# Side-chain edits in a minibinder against a DUF3223 protein

The target was a DUF3223 domain-containing protein from Pseudomonadota.

Target sequence: MAKAQPIEIAGHEFARKADALAFMKVMLNRYRPGDIVSTVDGAFLVEALKRHPDATSKIGPGVRNFEVRSADYGTQCFWILRTDGSEERFSYKKCV

Starting binder: GEENLSASILRFARSFRRSLRRMRRRGASKRELMRFHYRYMSALWDLYRQGKLTFEQYERLYREAVREFEAVAAQ

Backbone model:
Amino acid sequence: MAKAQPIEIAGHEFARKADALAFMKVMLNRYRPGDIVSTVDGAFLVEALKRHPDATSKIGPGVRNFEVRSADYGTQCFWILRTDGSEERFSYKKCV
Amino acid sequence: GEENLSASILRFARSFRRSLRRMRRRGASKRELMRFHYRYMSALWDLYRQGKLTFEQYERLYREAVREFEAVAAQ
């Protein structure tokens, strides 16, 4: 069996996937729908997004910043605000 | 009432803020400041996961660090 592998995102090393997921869940829940993600958290999310299986299409022409928006069942999720004005949501869970 | 943070954690937080301001005075780029900031964030997260900070203490220190970074980076 393969050992649990650390995950490094933006220079933060997480001992395992669950730690990275917990960190990003805490980050997401700092915001309310309509909030723009801070510059600090946004820089982390750019590095996380590069790990997404669809990273190329999600990033597109470039990421300007991020926003949090409402999702199903009273939840919320991150949205990519691209440099060309287009927008798309992503699942932080797919980034680990 | 105020939750007790250990003296060592309070010193760590003050040291981060002083170091960040010093780096900016010495001409550190925004990228260099961000890297230093993330090393501090990683340490706070580790303390929380180890049970050395409550969630409320972790969130307070996190928000204070973000505010400090934003103030310094805007200079």

All structures and binding effects described here came from computation, not from measurement.

## The charged edge and the aromatic contacts

The starting binder served as the first template, the design to be edited and compared against. The first variant had arginine in place of Lys30, methionine in place of Arg49 and lysine in place of Glu59. Lys30 had grazed target Thr39, while Arg49 and Glu59 had formed salt bridges with target Asp19 and Arg30, respectively. The edits left a much weaker predicted binder. Both bridges disappeared and Lys59 lay against the like-charged target Arg30, suggesting a loss of charge complementarity.

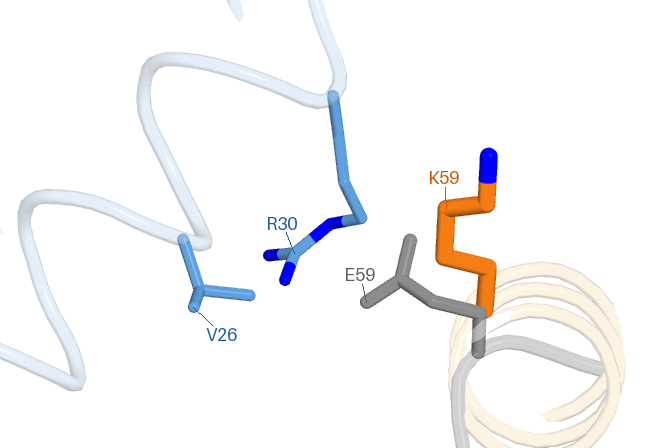
Lysine in place of Glu59 near target Val26 and Arg30, with the old side chain gray, the new one orange and target residues blue. These views use one predicted model apiece and draw its polar contacts as dashes; the text counts only contacts that most of the models share.

Next came histidine in place of Lys30, valine in place of Tyr38 and tyrosine in place of Glu70. Tyr38 had packed against target Val40 and Phe44 and hydrogen-bonded to their backbones; the other two only skimmed the target near Thr39. Relative to the template, the modelled association weakened greatly. No reliable pose emerged, perhaps because valine is short and lacks a polar tip.

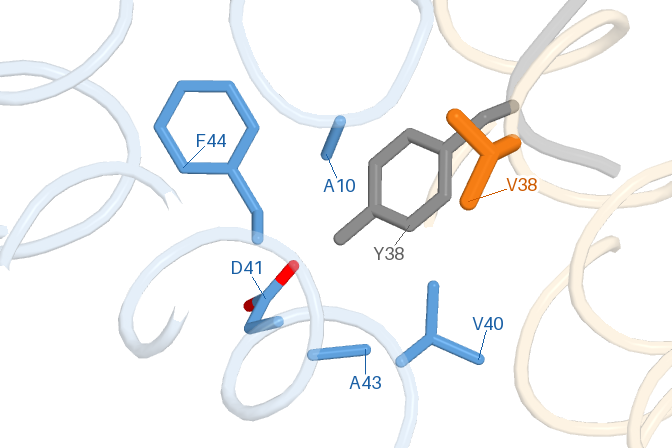
Valine in place of Tyr38, with target Val40, Ala43 and Phe44.

The third variant had phenylalanine in place of His37, threonine in place of Trp45, glutamine in place of Glu59 and glutamate in place of Tyr62. On the target, His37 had touched Val40; Trp45 had covered His12, Phe14, Ala22, Phe23 and Val26; Glu59 had paired with Arg30; and Tyr62 had hydrogen-bonded to Arg30 and Asp41. The predicted hold became far looser. Thr45 made no lasting contact, and Glu62 paired with target Arg30 but sat near the like-charged Asp41. Uncovering the hydrophobic patch probably contributed.

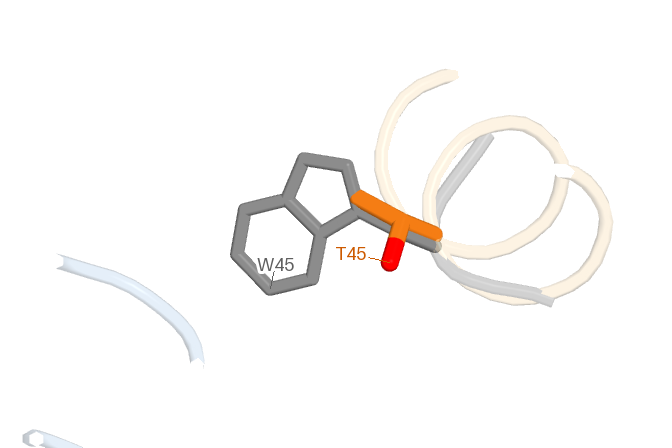
Threonine in place of Trp45, with the old binder overlaid on the new pose.

## Helix 2 and the rim of the interface

Leucine was then put in place of Tyr48, a helix 2 residue without persistent target contact. After this edit, the predicted affinity was much higher, and the variant became the template. Leu48 also stayed off the target, although binder Tyr38 gained packing against target His12 and Arg49 against target Asp19. The benefit was presumably indirect, perhaps through the packing of the binder's own helices.

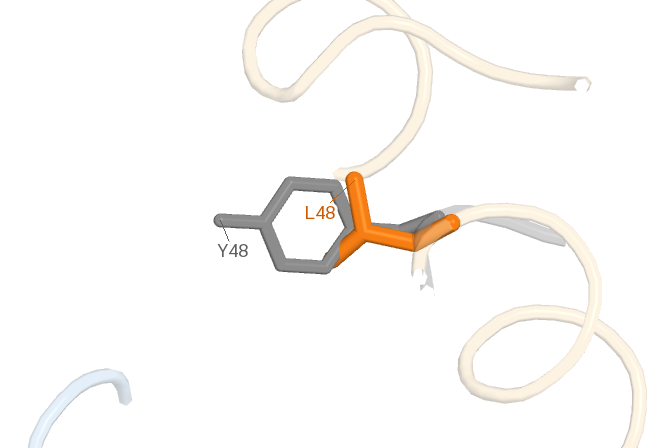
Leucine in place of Tyr48, with no target residue close enough to draw.

Another variant had glutamine in place of Met34, tyrosine in place of Arg35, tyrosine in place of Phe55 and arginine in place of Glu59. Met34 had rested on target Val40 and Ala43, and Phe55 on target Val26; Arg35 and Glu59 had paired with target Glu8 and Arg30. This variant was expected to bind far worse. It could not be placed with confidence, possibly because it made greasy contacts more polar while removing charge pairs.

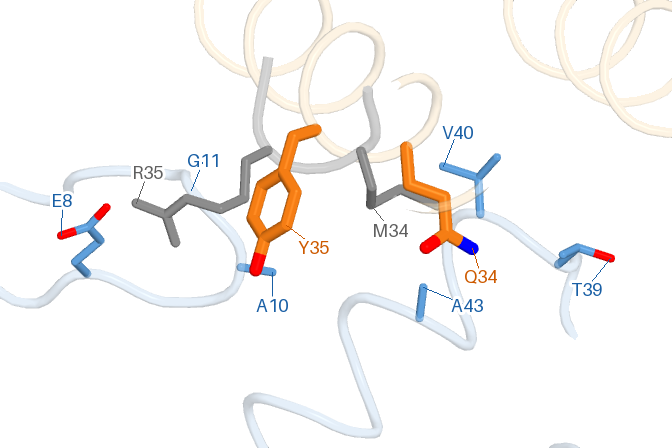
Tyrosine in place of Arg35 and glutamine in place of Met34, near target Glu8, Val40 and Ala43.

Lysine in place of Glu59, the helix 3 partner of target Arg30, was then tested alone. The central finding was a sharply weakened predicted interaction, with no dependable pose. Charge reversal here was thus enough by itself, most likely because attraction to the arginine became repulsion.

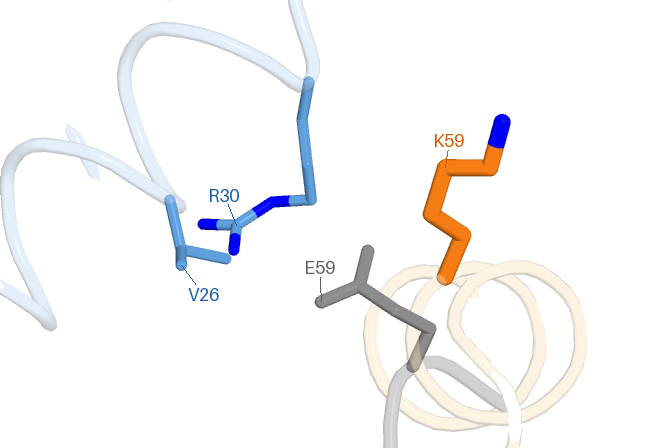
Lysine in place of Glu59, with target Val26 and Arg30.

The next variant had lysine in place of Arg26, histidine in place of Tyr38 and lysine in place of Arg49. Arg26 had lain off the interface, Tyr38 had spanned target Ala10 to His12 along with Val40 and Phe44, and Arg49 had paired with target Asp19. The edits left an equally good predicted binder and were not kept. His38 covered less surface but still hydrogen-bonded to the backbone of target Val40, and Lys49 preserved the salt bridge, which may explain the tolerance.

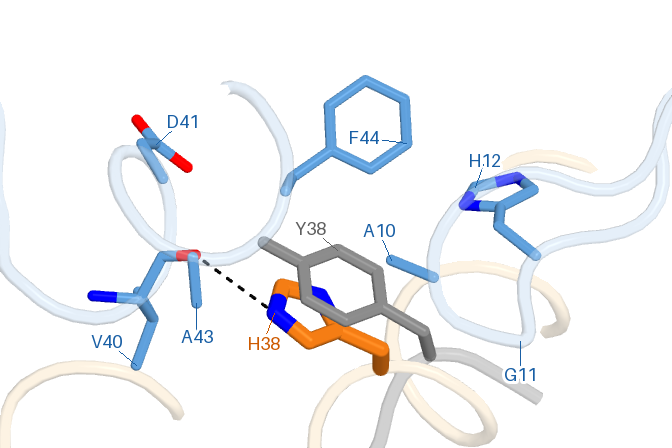
Histidine in place of Tyr38, among target His12, Val40 and Phe44.

Leucine was tried in place of Met41, which had only brushed target His12. Relative to the template, the computed association weakened greatly. Leu41 lightly touched target His12 and Val40, and these contacts did not explain the loss.

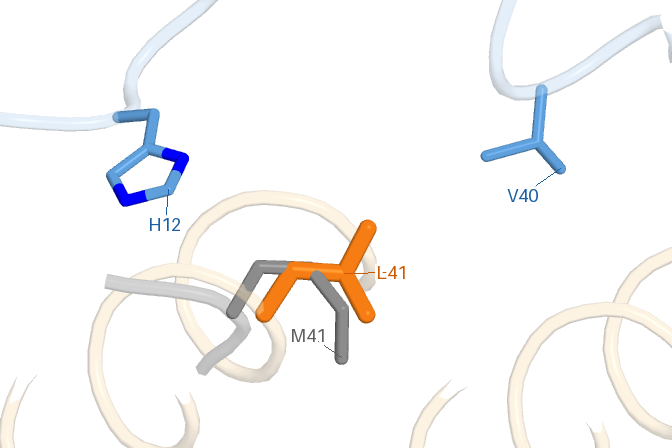
Leucine in place of Met41, beside target His12 and Val40.

Isoleucine was put in place of Tyr58, which had skimmed target Phe23, Val26 and Arg30 from helix 3. The modelled hold became much looser. Ile58 lost touch with the target, and binder Glu59 and Tyr62 lost their bonds to target Arg30. The ring may have helped position that arginine or its partners.

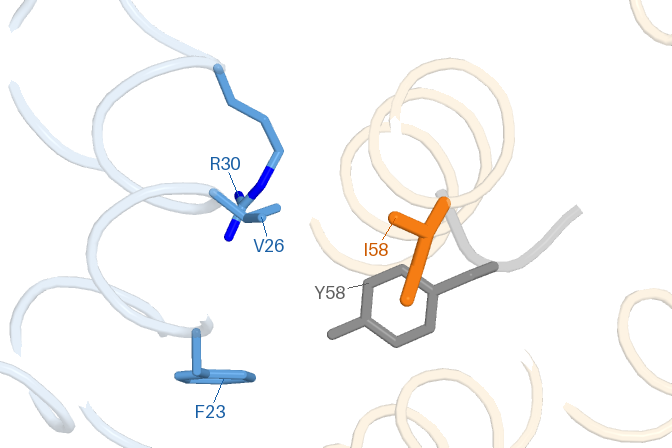
Isoleucine in place of Tyr58, near target Phe23, Val26 and Arg30.

Isoleucine was also tried in place of Arg35, the partner of target Glu8. Afterward, the predicted affinity was about the same, and the template stayed. Ile35 grazed target Ala10 and Gly11, while binder Arg31 paired with target Glu47, possibly offsetting the lost bridge.

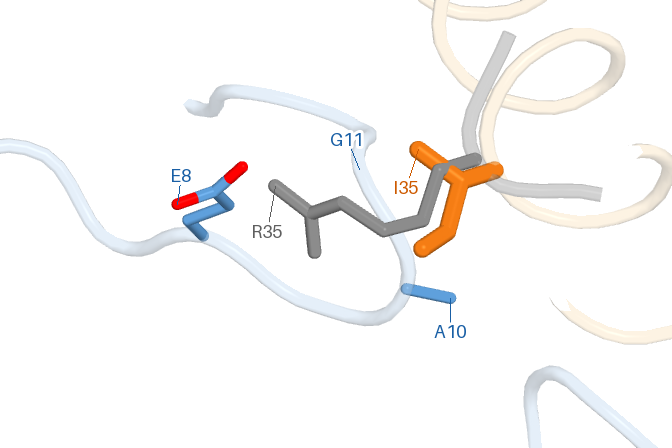
Isoleucine in place of Arg35, with target Glu8, Ala10 and Gly11.

## The surface around target Val40

One variant combined arginine in place of Met34, leucine in place of Arg39, arginine in place of Glu59 and asparagine in place of Glu70. Met34 had packed on target Val40 and Ala43, Glu59 had paired with target Arg30, and Arg39 and Glu70 had brushed target Gly11 and Val40. It was predicted to bind far worse. No trustworthy pose resulted, and the charge reversal at position 59 was again a plausible cause.

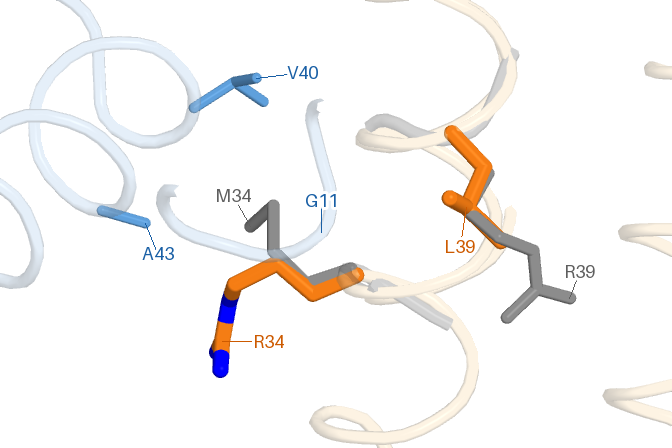
Arginine in place of Met34 and leucine in place of Arg39, overlaid on the template's pose near target Gly11, Val40 and Ala43.

The following variant had leucine in place of Met34, histidine in place of Tyr38, leucine in place of Met41 and lysine in place of Arg49. The old residues had contacted the target around Val40, Ala43, His12 and Asp19. Together, the edits strengthened the predicted interaction, and all entered the template. Leu34 and Lys49 kept their predecessors' contacts, His38 now hydrogen-bonded to target His12, and binder Trp45 to target Asp19. The His12 bonds may have helped, but no edit could be credited alone. Leu41, harmful by itself, was accommodated in this setting.

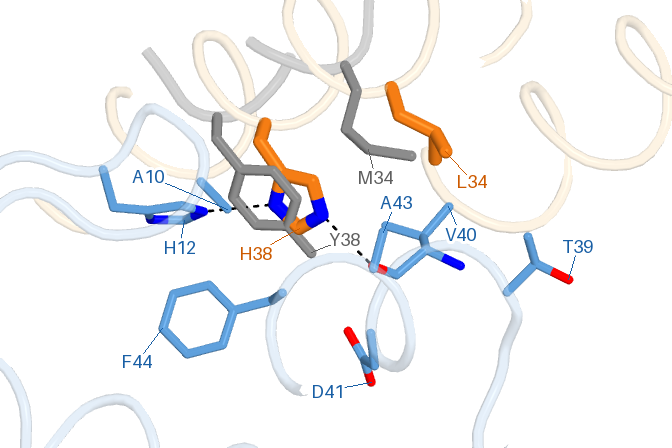
Histidine in place of Tyr38 and leucine in place of Met34, against target His12, Val40, Ala43 and Phe44.

Next came lysine in place of Arg17, valine in place of His37 and serine in place of Asp46. Only His37 had made steady contact, with target Val40. The edits left a stronger predicted binder, which became the template. Val37 still packed on target Val40, and the other two remained off the target. A nonpolar partner may suit that valine, though the contacts did not explain the gain.

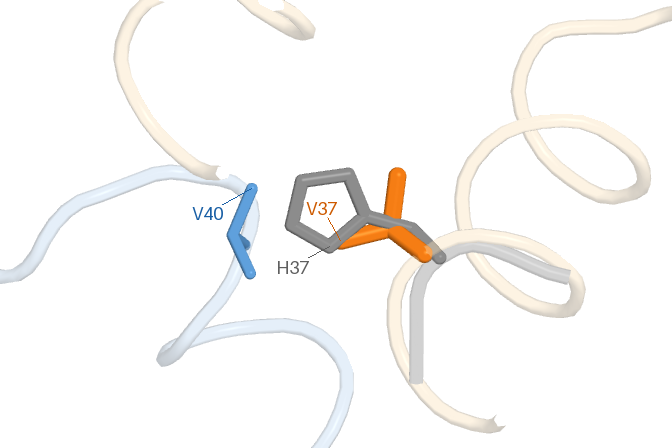
Valine in place of His37, next to target Val40.

A further variant had arginine in place of Leu34, valine in place of Arg39, alanine in place of Leu41 and isoleucine in place of Val66. Leu34 and Val66 had packed on target Val40, Leu41 had grazed it, and Arg39 had lacked stable contact. Relative to the template, the modelled association weakened. Ile66 kept its contact, but Arg34 no longer packed on target Ala43, and binder His38 lost a hydrogen bond to target His12 and its packing on Val40. A charged side chain may have fitted this nonpolar surface poorly.

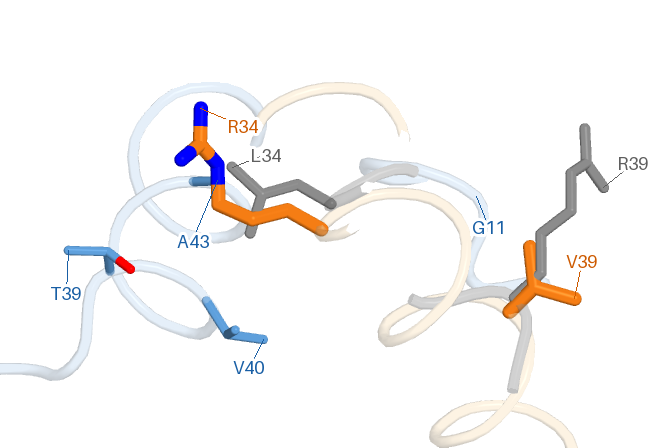
Arginine in place of Leu34 and valine in place of Arg39, with target Gly11, Thr39, Val40 and Ala43.

Isoleucine was put in place of Val37, which lay against target Val40. The computed hold was neither tighter nor looser, and valine was retained. Ile37 made the same contact, so its extra carbon apparently added little.

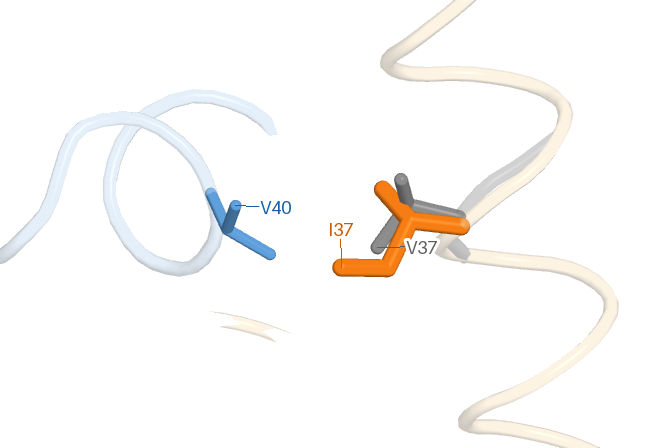
Isoleucine in place of Val37, next to target Val40.

Asparagine was tried in place of Glu70, which had just reached target Ser38. After this edit, the predicted affinity was essentially unchanged, and the template stayed. Asn70 made no lasting contact, suggesting that the original one mattered little.

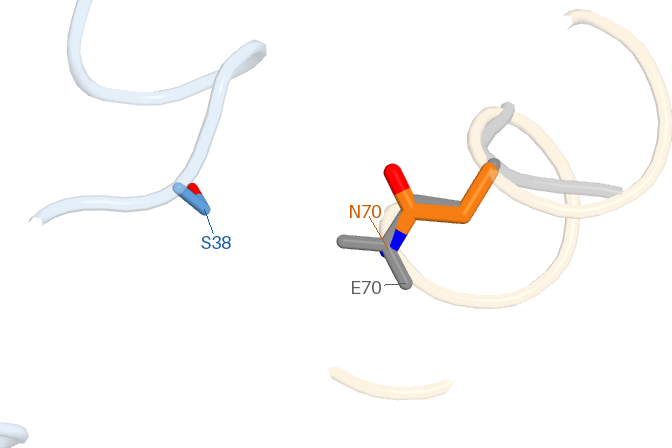
Asparagine in place of Glu70, near target Ser38.

Another combination had alanine in place of Leu34, methionine in place of Leu41 and tyrosine in place of Glu59. Leu34 had covered target Thr39, Val40 and Ala43, Leu41 had brushed target His12 and Val40, and Glu59 had paired with target Arg30. This variant was expected to bind much worse. Ala34 only grazed target Ala43, Tyr59 touched target Arg30 without a salt bridge, and binder His38 parted from target His12. Each loss could have contributed.

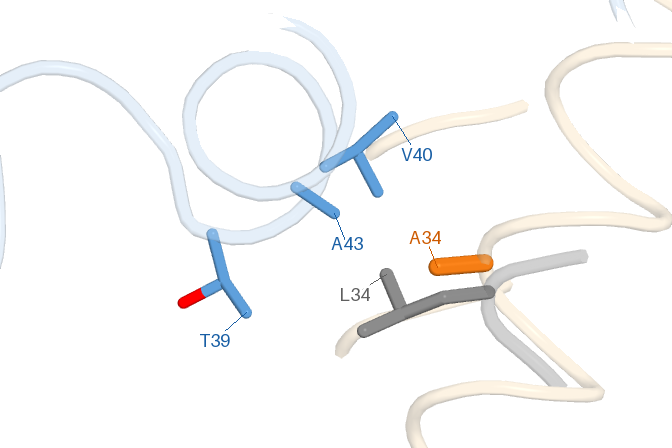
Alanine in place of Leu34, with target Thr39, Val40 and Ala43.

## What the predictions favored

The best design carried Lys17, Leu34, Val37, His38, Leu41, Ser46, Leu48 and Lys49. It was predicted to bind far better than the starting binder, with a confidently modelled interface.

Final binder: GEENLSASILRFARSFKRSLRRMRRRGASKRELLRFVHRYLSALWSLLKQGKLTFEQYERLYREAVREFEAVAAQ

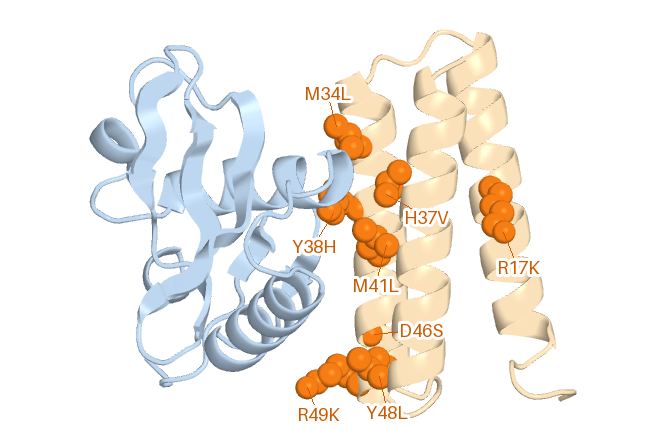
The final complex, with the target pale blue, the binder pale orange and side chains that differ from the start as orange spheres.

The predictions favored nonpolar cover for target Val40, supplied by binder Leu34, Val37, Val66 and Phe69, with His38 hydrogen-bonding to that residue's backbone and to target His12. The target's patch of Ala22, Phe23 and Val26 took large aromatic side chains: binder Trp45, Phe55 and Tyr62.

Opposite charges suited the edges, with lysine or arginine at binder position 49 for target Asp19, and glutamate at 59 for target Arg30. Binder Tyr62 also hydrogen-bonded to target Arg30 and Asp41. Away from direct contact, leucine was favored over tyrosine at binder position 48.

The clearest things to avoid were a positive charge at binder position 59 and isoleucine in place of Tyr58, along with leucine at 41 when introduced alone. Small side chains at 34, 38 or 45 and polar ones at 34 also accompanied weaker predicted binding, though only in combination with other edits.